Mutating a minibinder against a hydrolase

Our target was a hydrolase, with this sequence: MIIAVDFDGTIVEHRYPSIGKEKFFAFETLRALQKDGHQLVLWTYRDGHLLEEAVEYCRSKGVEFYAVNSSYPNEELEPGQSRKIHADLFIDDRIVFGFPGWGEIYQSINPDASSHGAMDYQKQYERAQSKSLNGLWSRFLIWTGLKEK

We started from this 70-residue minibinder: QNISSLEQDFKINGVLIYVKMELDEKKKEIRIAMMSFKTGKAYEIIVPADKKGEDKALEWMKEKVKIFLQ

The predicted pose of the binder on its target:
Amino acid sequence: MIIAVDFDGTIVEHRYPSIGKEKFFAFETLRALQKDGHQLVLWTYRDGHLLEEAVEYCRSKGVEFYAVNSSYPNEELEPGQSRKIHADLFIDDRIVFGFPGWGEIYQSINPDASSHGAMDYQKQYERAQSKSLNGLWSRFLIWTGLKEK
Amino acid sequence: QNISSLEQDFKINGVLIYVKMELDEKKKEIRIAMMSFKTGKAYEIIVPADKKGEDKALEWMKEKVKIFLQ
Repeated sequence: MIIAVDFDGTIVEHRYPSIGKEKFFAFETLRALQKDGHQLVLWTYRDGHLLEEAVEYCRSKGVEFYAVNSSYPNEELEPGQSRKIHADLFIDDRIVFGFPGWGEIYQSINPDASSHGAMDYQKQYERAQSKSLNGLWSRFLIWTGLKEK
Repeated sequence: QNISSLEQDFKINGVLIYVKMELDEKKKEIRIAMMSFKTGKAYEIIVPADKKGEDKALEWMKEKVKIFLQ
């Protein structure tokens, strides 16, 4: 599918013109949608330098858009052409029922994602070390039975 | 930077669960979010970054797993 995604309030917290904090599971979901063969279009109020900043921020997180504020790469709007971009699905925080969260969005688009192991336990990523967080995580894993003492 | 994080997934009884934890050293707070990929529902807590807060977080995480497995 072609999926149009807003930026401020959707991918990040709304701090326009600054870039807000990443929303929970936003980039993980977007990367997974790209891996599944979907094409992402950025559709945002941002323009000029602010738009370039948002695009580069997403690229630094492993997300590259098929098109930006357009239906396809390098589209130029003609007089009388509809301003609404062409996409199969729109992800925006400003919807009638409220933003459901990125986990529900991914599950709605790919209902078999839990069977595909999109975030496989055996493929855990290394991260910056935190003794407190590692300790808490270890205590939790022991409780689940996934880690031995 | 004053923020450390840990992101992990795991499977229990066929349910894939995702956990993200962030330690904010400046605020001395731990933020934990948990999600089941079966439903996409997520829960979040903020606790003090001390022994009492960590114990509260652990019990909260156990309760969320029980909800995810129902």

Every complex I describe was modelled, and every binding outcome is a prediction rather than a measurement.

Round one made Q8E, Y18E and K51P in the starting design, our first parent, and predicted binding went down. On the binder's second strand, Y18 had rested against target F24 and F25 and hydrogen-bonded to target E28. Glutamate reached target Q122 but lost F24 and put a negative charge beside E28. That was plausibly a poor trade, though the other mutations may have contributed.

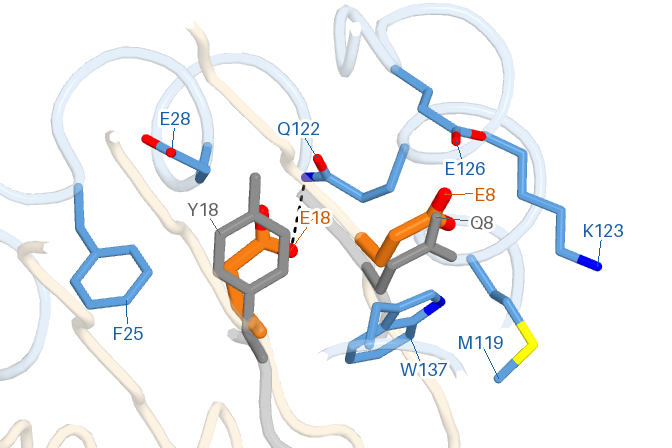
Q8E and Y18E, with old side chains in gray, new ones in orange, and target residues including F25, E28, Q122 and W137 in blue. Only one of the repeated predictions is pictured each time, with dashes for its possible hydrogen bonds; the text goes by what most predictions agree on, which may be fewer bonds.

Under Y18M alone, in round two, the predicted affinity hardly moved. Methionine lay against target F25 and E28, giving up the F24 contact and the hydrogen bond, while binder A33 and E44 picked up target F25 and F24, respectively. These changes may have balanced out, and we kept the parent.

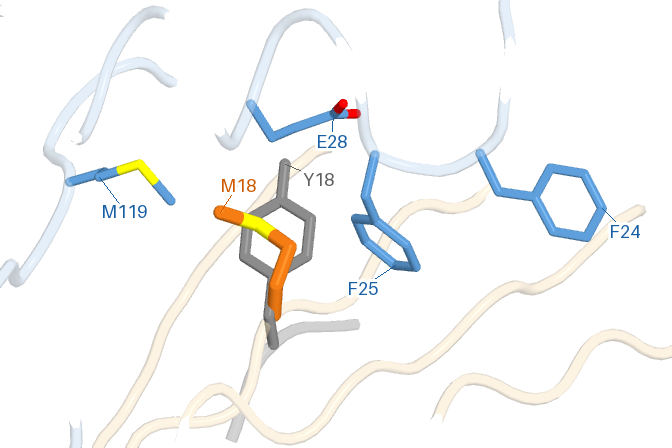
Y18M beside target F24, F25 and E28.

Round three tried Y18F, and the computed effect on binding was favorable. Phenylalanine kept a ring against target F24 and F25 and still touched E28, without the hydroxyl. I infer that aromatic packing mattered more here than the hydrogen bond, which may not have repaid the cost of taking polar groups out of water. This became the parent.

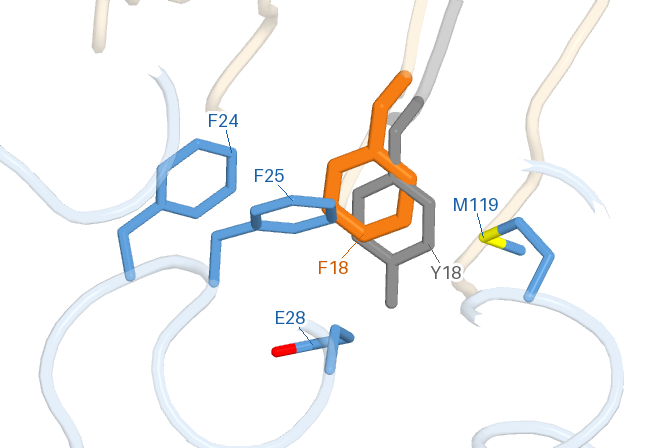
Y18F beside target F24, F25 and E28.

Round four combined F10L, F18Y and L58R, and in comparison to the parent it showed a loss of predicted affinity. Binder L10 kept the same target partners, W137, F140 and L146, while F18Y undid the previous gain. On the binder's helix, L58 had touched target R139 and F140; arginine lost F140 and set one positive charge beside another. The salt bridge from binder D55 to R139 also disappeared, so there were several possible culprits.

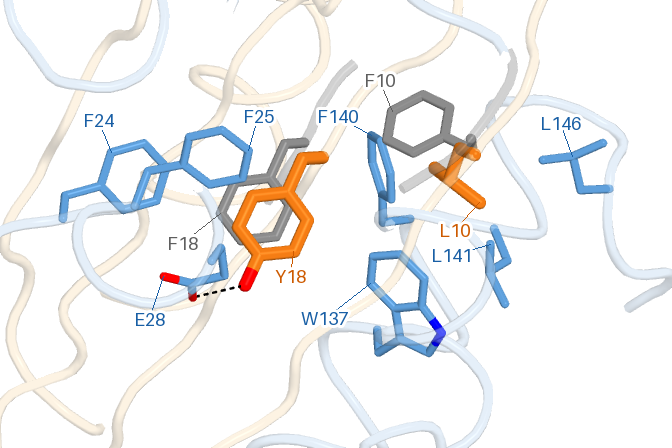
F18Y and F10L, with target F24, F25, E28, W137, F140 and L146.

In round five, predicted binding by the V19F, M21Y and K41R variant trailed far behind the parent's. On the second strand, binder V19 had touched target W137, and M21 had nestled among target L133, L136 and W137. Binder K41 only grazed target E104. The variant could not be placed reliably, so crowding by the larger rings is only a guess.

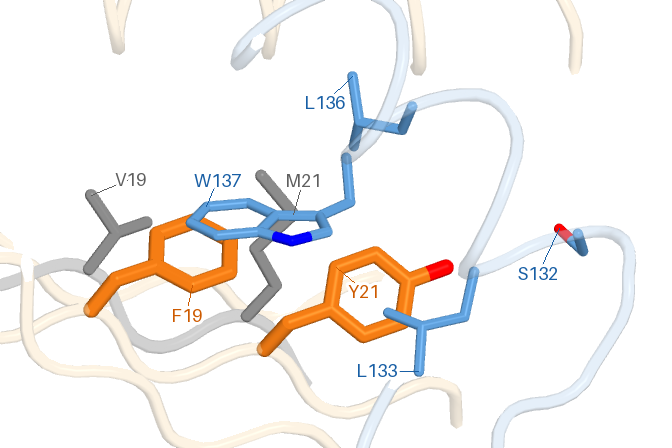
M21Y and V19F near target L133, L136 and W137.

For round six, our calculations indicated that L6G, K51I and E54I together disfavored complex formation. On the binder's first strand, L6 had leaned on target W137, whereas glycine only brushed target A128 and L133. On the helix, I51 removed a positive charge near target R139, and I54 exchanged a hydrogen bond to target S132 for packing on L136. Binder F10 also lost W137, so perhaps glycine loosened the strand.

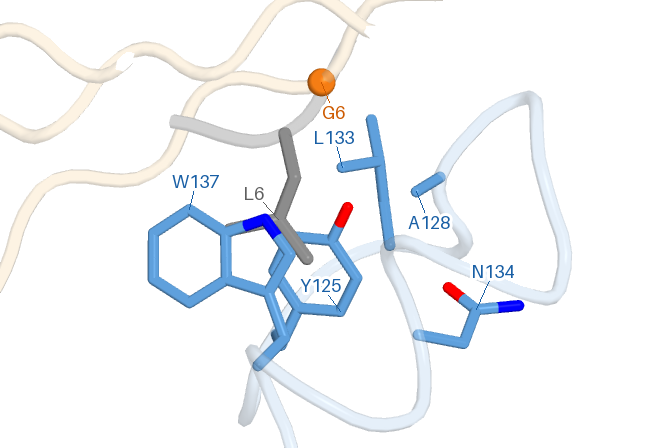
L6G with target A128, L133 and W137.

Round seven brought Q8Y, D9E and K38R, and predicted binding went up. Binder Y8 kept target W137 while adding contacts with Y121 and K123 and a hydrogen bond to E126. Binder D9 had scarcely reached the target, but E9 hydrogen-bonded to target Q124 and paired backbones with Q122. In a binder loop, R38 made a backbone hydrogen bond to target Q107. Closer pairing with the target's strand may explain the gain, although no mutation was isolated. All three were carried forward.

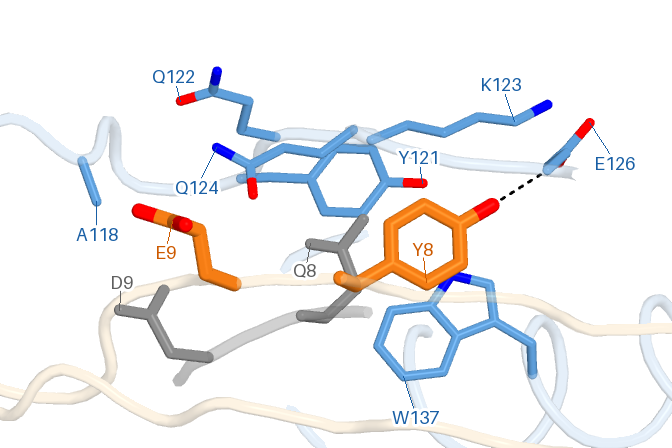
Q8Y and D9E with target Y121, Q122, K123, Q124, E126 and W137.

Under E7R, Y8Q and F18M, in round eight, the predicted affinity moved sharply downward. Binder E7 had sat near acidic target E22 and E28, so arginine might seem a natural fit. Yet R7 hardly engaged them and lost the backbone pairing with target Y125. Binder Q8 gave up target Y121, K123 and E126, M18 kept target F25 and E28, and binder F37 came away from target T29, A32 and G103. With losses so widespread, I cannot blame one mutation.

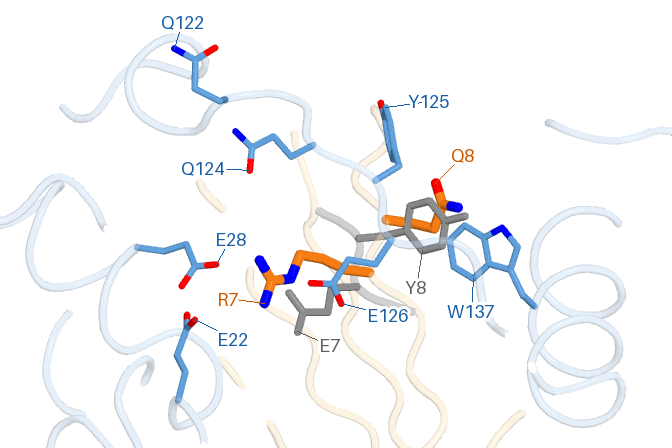
E7R and Y8Q with target E22, E28, Y125, E126 and W137.

Round nine tested M34K alone, and the computed effect on binding was strongly unfavorable. On the binder's third strand, M34 had only skimmed target F25 and F140, and the variant had no trustworthy placement. The contacts do not explain so large a drop; possibly a charge in greasy surroundings disturbed the binder's fold or its docking.

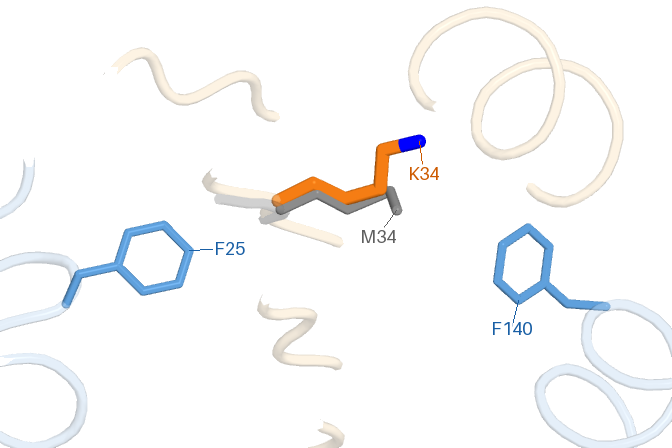
M34K near target F25 and F140.

In round ten, the binder carrying E22Q, K41P and K51I showed a large loss of predicted affinity relative to the parent. Binder E22 had formed a salt bridge with target K21, which neutral glutamine cannot do, and proline could have disrupted the binder's fourth strand. Both remain conjectures, because the model left the variant's position uncertain.

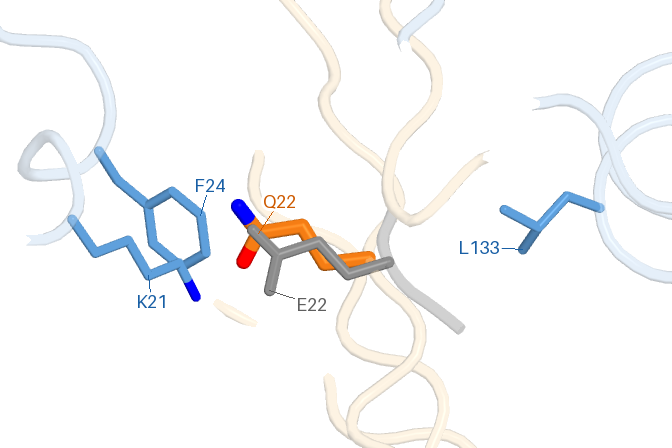
Binder E22Q, with the variant laid onto the parent's pose, near target K21, F24 and L133.

In round eleven, predicted binding by the K20I variant surpassed that of the parent. On the second strand, binder K20 had formed salt bridges with target E22 and E28 while lying across F24 and F25. Isoleucine gave up the bridges and kept the packing. Exposed salt bridges often contribute little, and those two rings apparently preferred a fully nonpolar neighbor. We carried K20I forward.

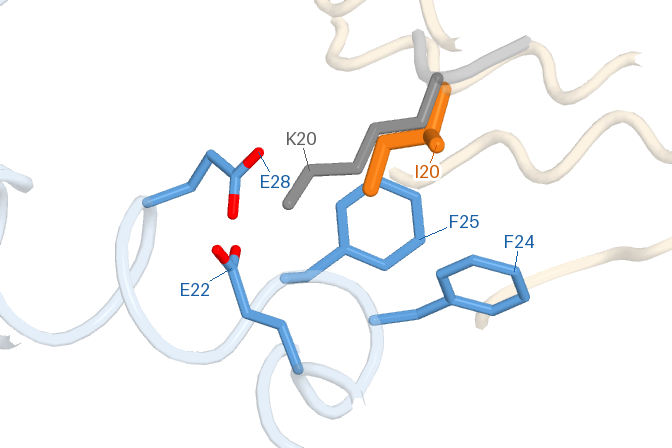
K20I with target E22, F24, F25 and E28.

For round twelve, our calculations indicated that W60F was roughly neutral toward complex formation. Neither ring at this position on the binder's helix made a lasting contact with the target, which fits the result. The parent kept its tryptophan.

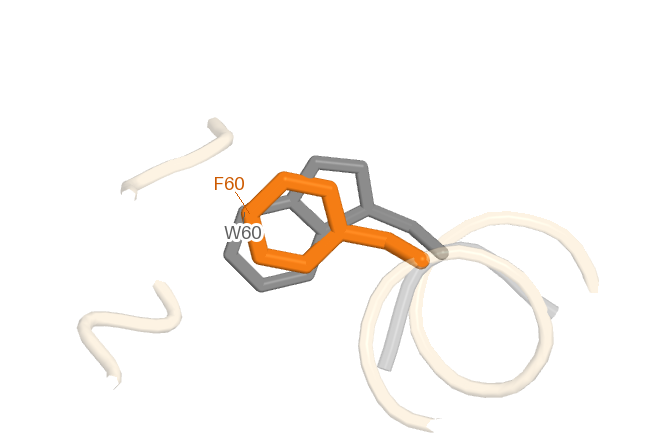
W60F, with no target residue close enough to be drawn.

Round thirteen brought S4A, E22Q and F37Y, and predicted binding went down steeply. Binder F37, in a loop, had sat among target T29, A32, G103 and Y106. Tyrosine added hydrogen bonding to T29 but lost A32. Binder Q22 lost the salt bridge to target K21 and most of its contact with F24, while binder A4 gained target A128. Either the lost bridge or the added hydroxyl could have been costly, despite new backbone bonds along the first strand.

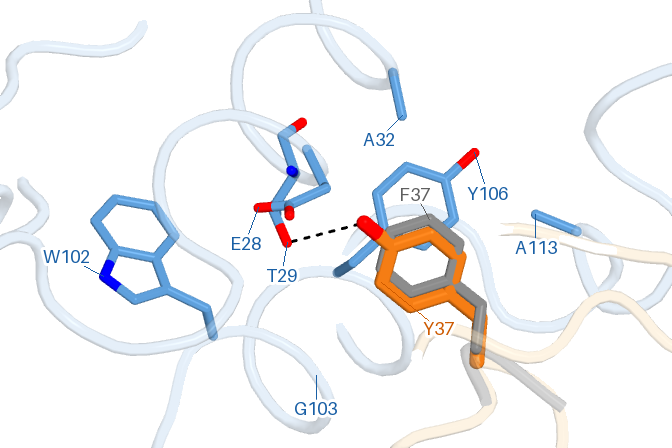
F37Y among target T29, A32, G103 and Y106.

Under S5D, K11M and E22F, in round fourteen, the expected affinity fell a long way. Binder D5 brought a negative charge to the fringe of target E126, and M11 touched target A118 as lysine had. Binder F22 kept target F24 but could not bridge to K21. Each variant that replaced binder E22 had thus fared far worse, which is suggestive, although each carried other mutations.

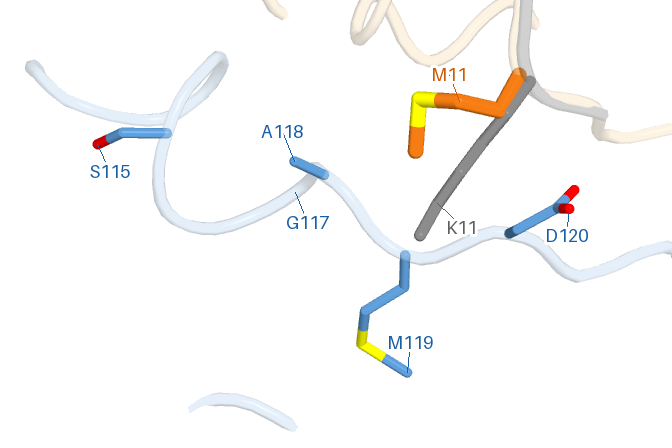
K11M near target S115, G117, A118, M119 and D120.

Round fifteen combined Y8M, A42W and K62V, and the computed effect on binding was very unfavorable. Binder M8 retained target W137 and added Q124 and Y125. On the binder's fourth strand, W42 reached target F24 as well as F25, and on its helix V62 still touched target W143. These contacts offer no explanation, and they remind us that more touching need not mean a better fit.

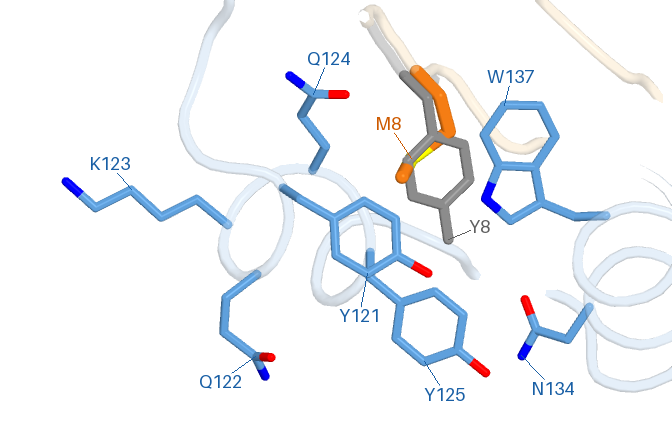
Y8M with target Q124, Y125 and W137.

In round sixteen, the binder carrying S5T, E7R and Y8Q showed a gain in predicted affinity over the parent. Where binder E7 had faced like charges, R7 now formed salt bridges with target E22, E28 and E126 and paired backbones with Y125 and E126. Binder Q8 kept target W137 and hydrogen-bonded to Q122 and Q124, and T5 gained a contact with target E126. All three mutations were carried forward.

You will recall E7R and Y8Q from round eight. This time they came with T5, with F18 intact, and with isoleucine at binder position 20. Perhaps removing K20 had freed target E22 and E28 for the arginine, but these rounds cannot separate the three differences.

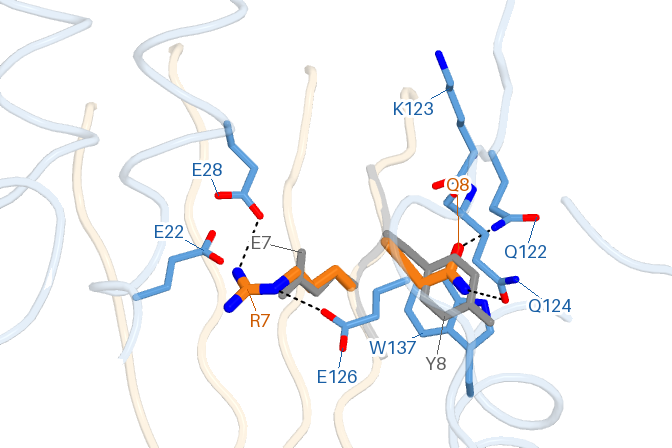
E7R and Y8Q with target E22, E28, Q122, Q124, E126 and W137.

In round seventeen, predicted binding by the V19A, E54K and K66M variant trailed that of the parent. Binder A19 still touched target W137, though with a smaller side chain, while K54 hydrogen-bonded to target S132 and M66 settled against target W143. Meanwhile binder R7 lost its salt bridge to target E126 and its backbone bond to Y125, and T5 lost E126. Those losses may have outweighed the gains.

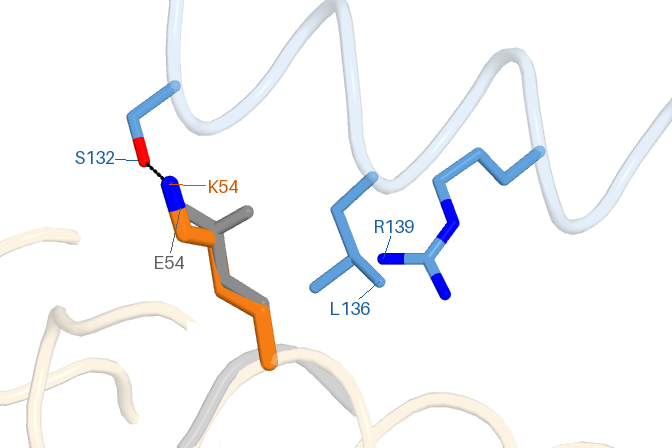
E54K near target S132, L136 and R139.

The best design overall was therefore the one from round sixteen, predicted to bind far better than the start. It carried S5T, E7R, D9E, Y18F, K20I and K38R, with position 8 back at glutamine.

Here is its sequence: QNISTLRQEFKINGVLIFVIMELDEKKKEIRIAMMSFRTGKAYEIIVPADKKGEDKALEWMKEKVKIFLQ

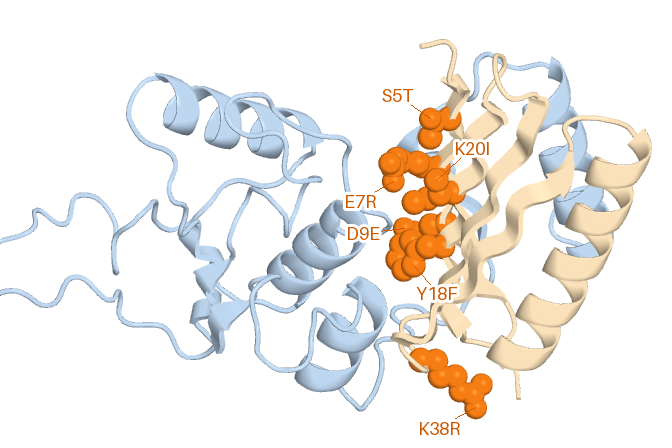
The whole final complex, with the target in pale blue, the binder in pale orange, and side chains that differ from the start as orange spheres.

So what did this target want from a binder? The predictions favored a nonpolar surface over target F24 and F25, with phenylalanine at binder position 18 and isoleucine at 20, even at the price of polar bonds. They also favored a first strand paired with target Y121 through E126. There the best combination had threonine at 5, arginine at 7 facing the target's glutamates, and hydrogen-bonding glutamine and glutamate at 8 and 9, although the value of R7 and Q8 depended on the residues around them.

The favored models also covered target L133, W137, F140 and W143 with hydrophobic side chains at binder positions 6, 10, 19, 21, 58, 61 and 65. They kept binder F37 against target T29, A32 and Y106, and acids at binder positions 22 and 55 opposite target K21 and R139.

The clearest thing to avoid was lysine at binder position 34. Less certainly, because the mutations came in groups, the predictions argued against replacing binder E22, placing charges at 18 or 58, forcing large rings into 19 and 21, or putting glycine at 6 or proline at 41 in the strands.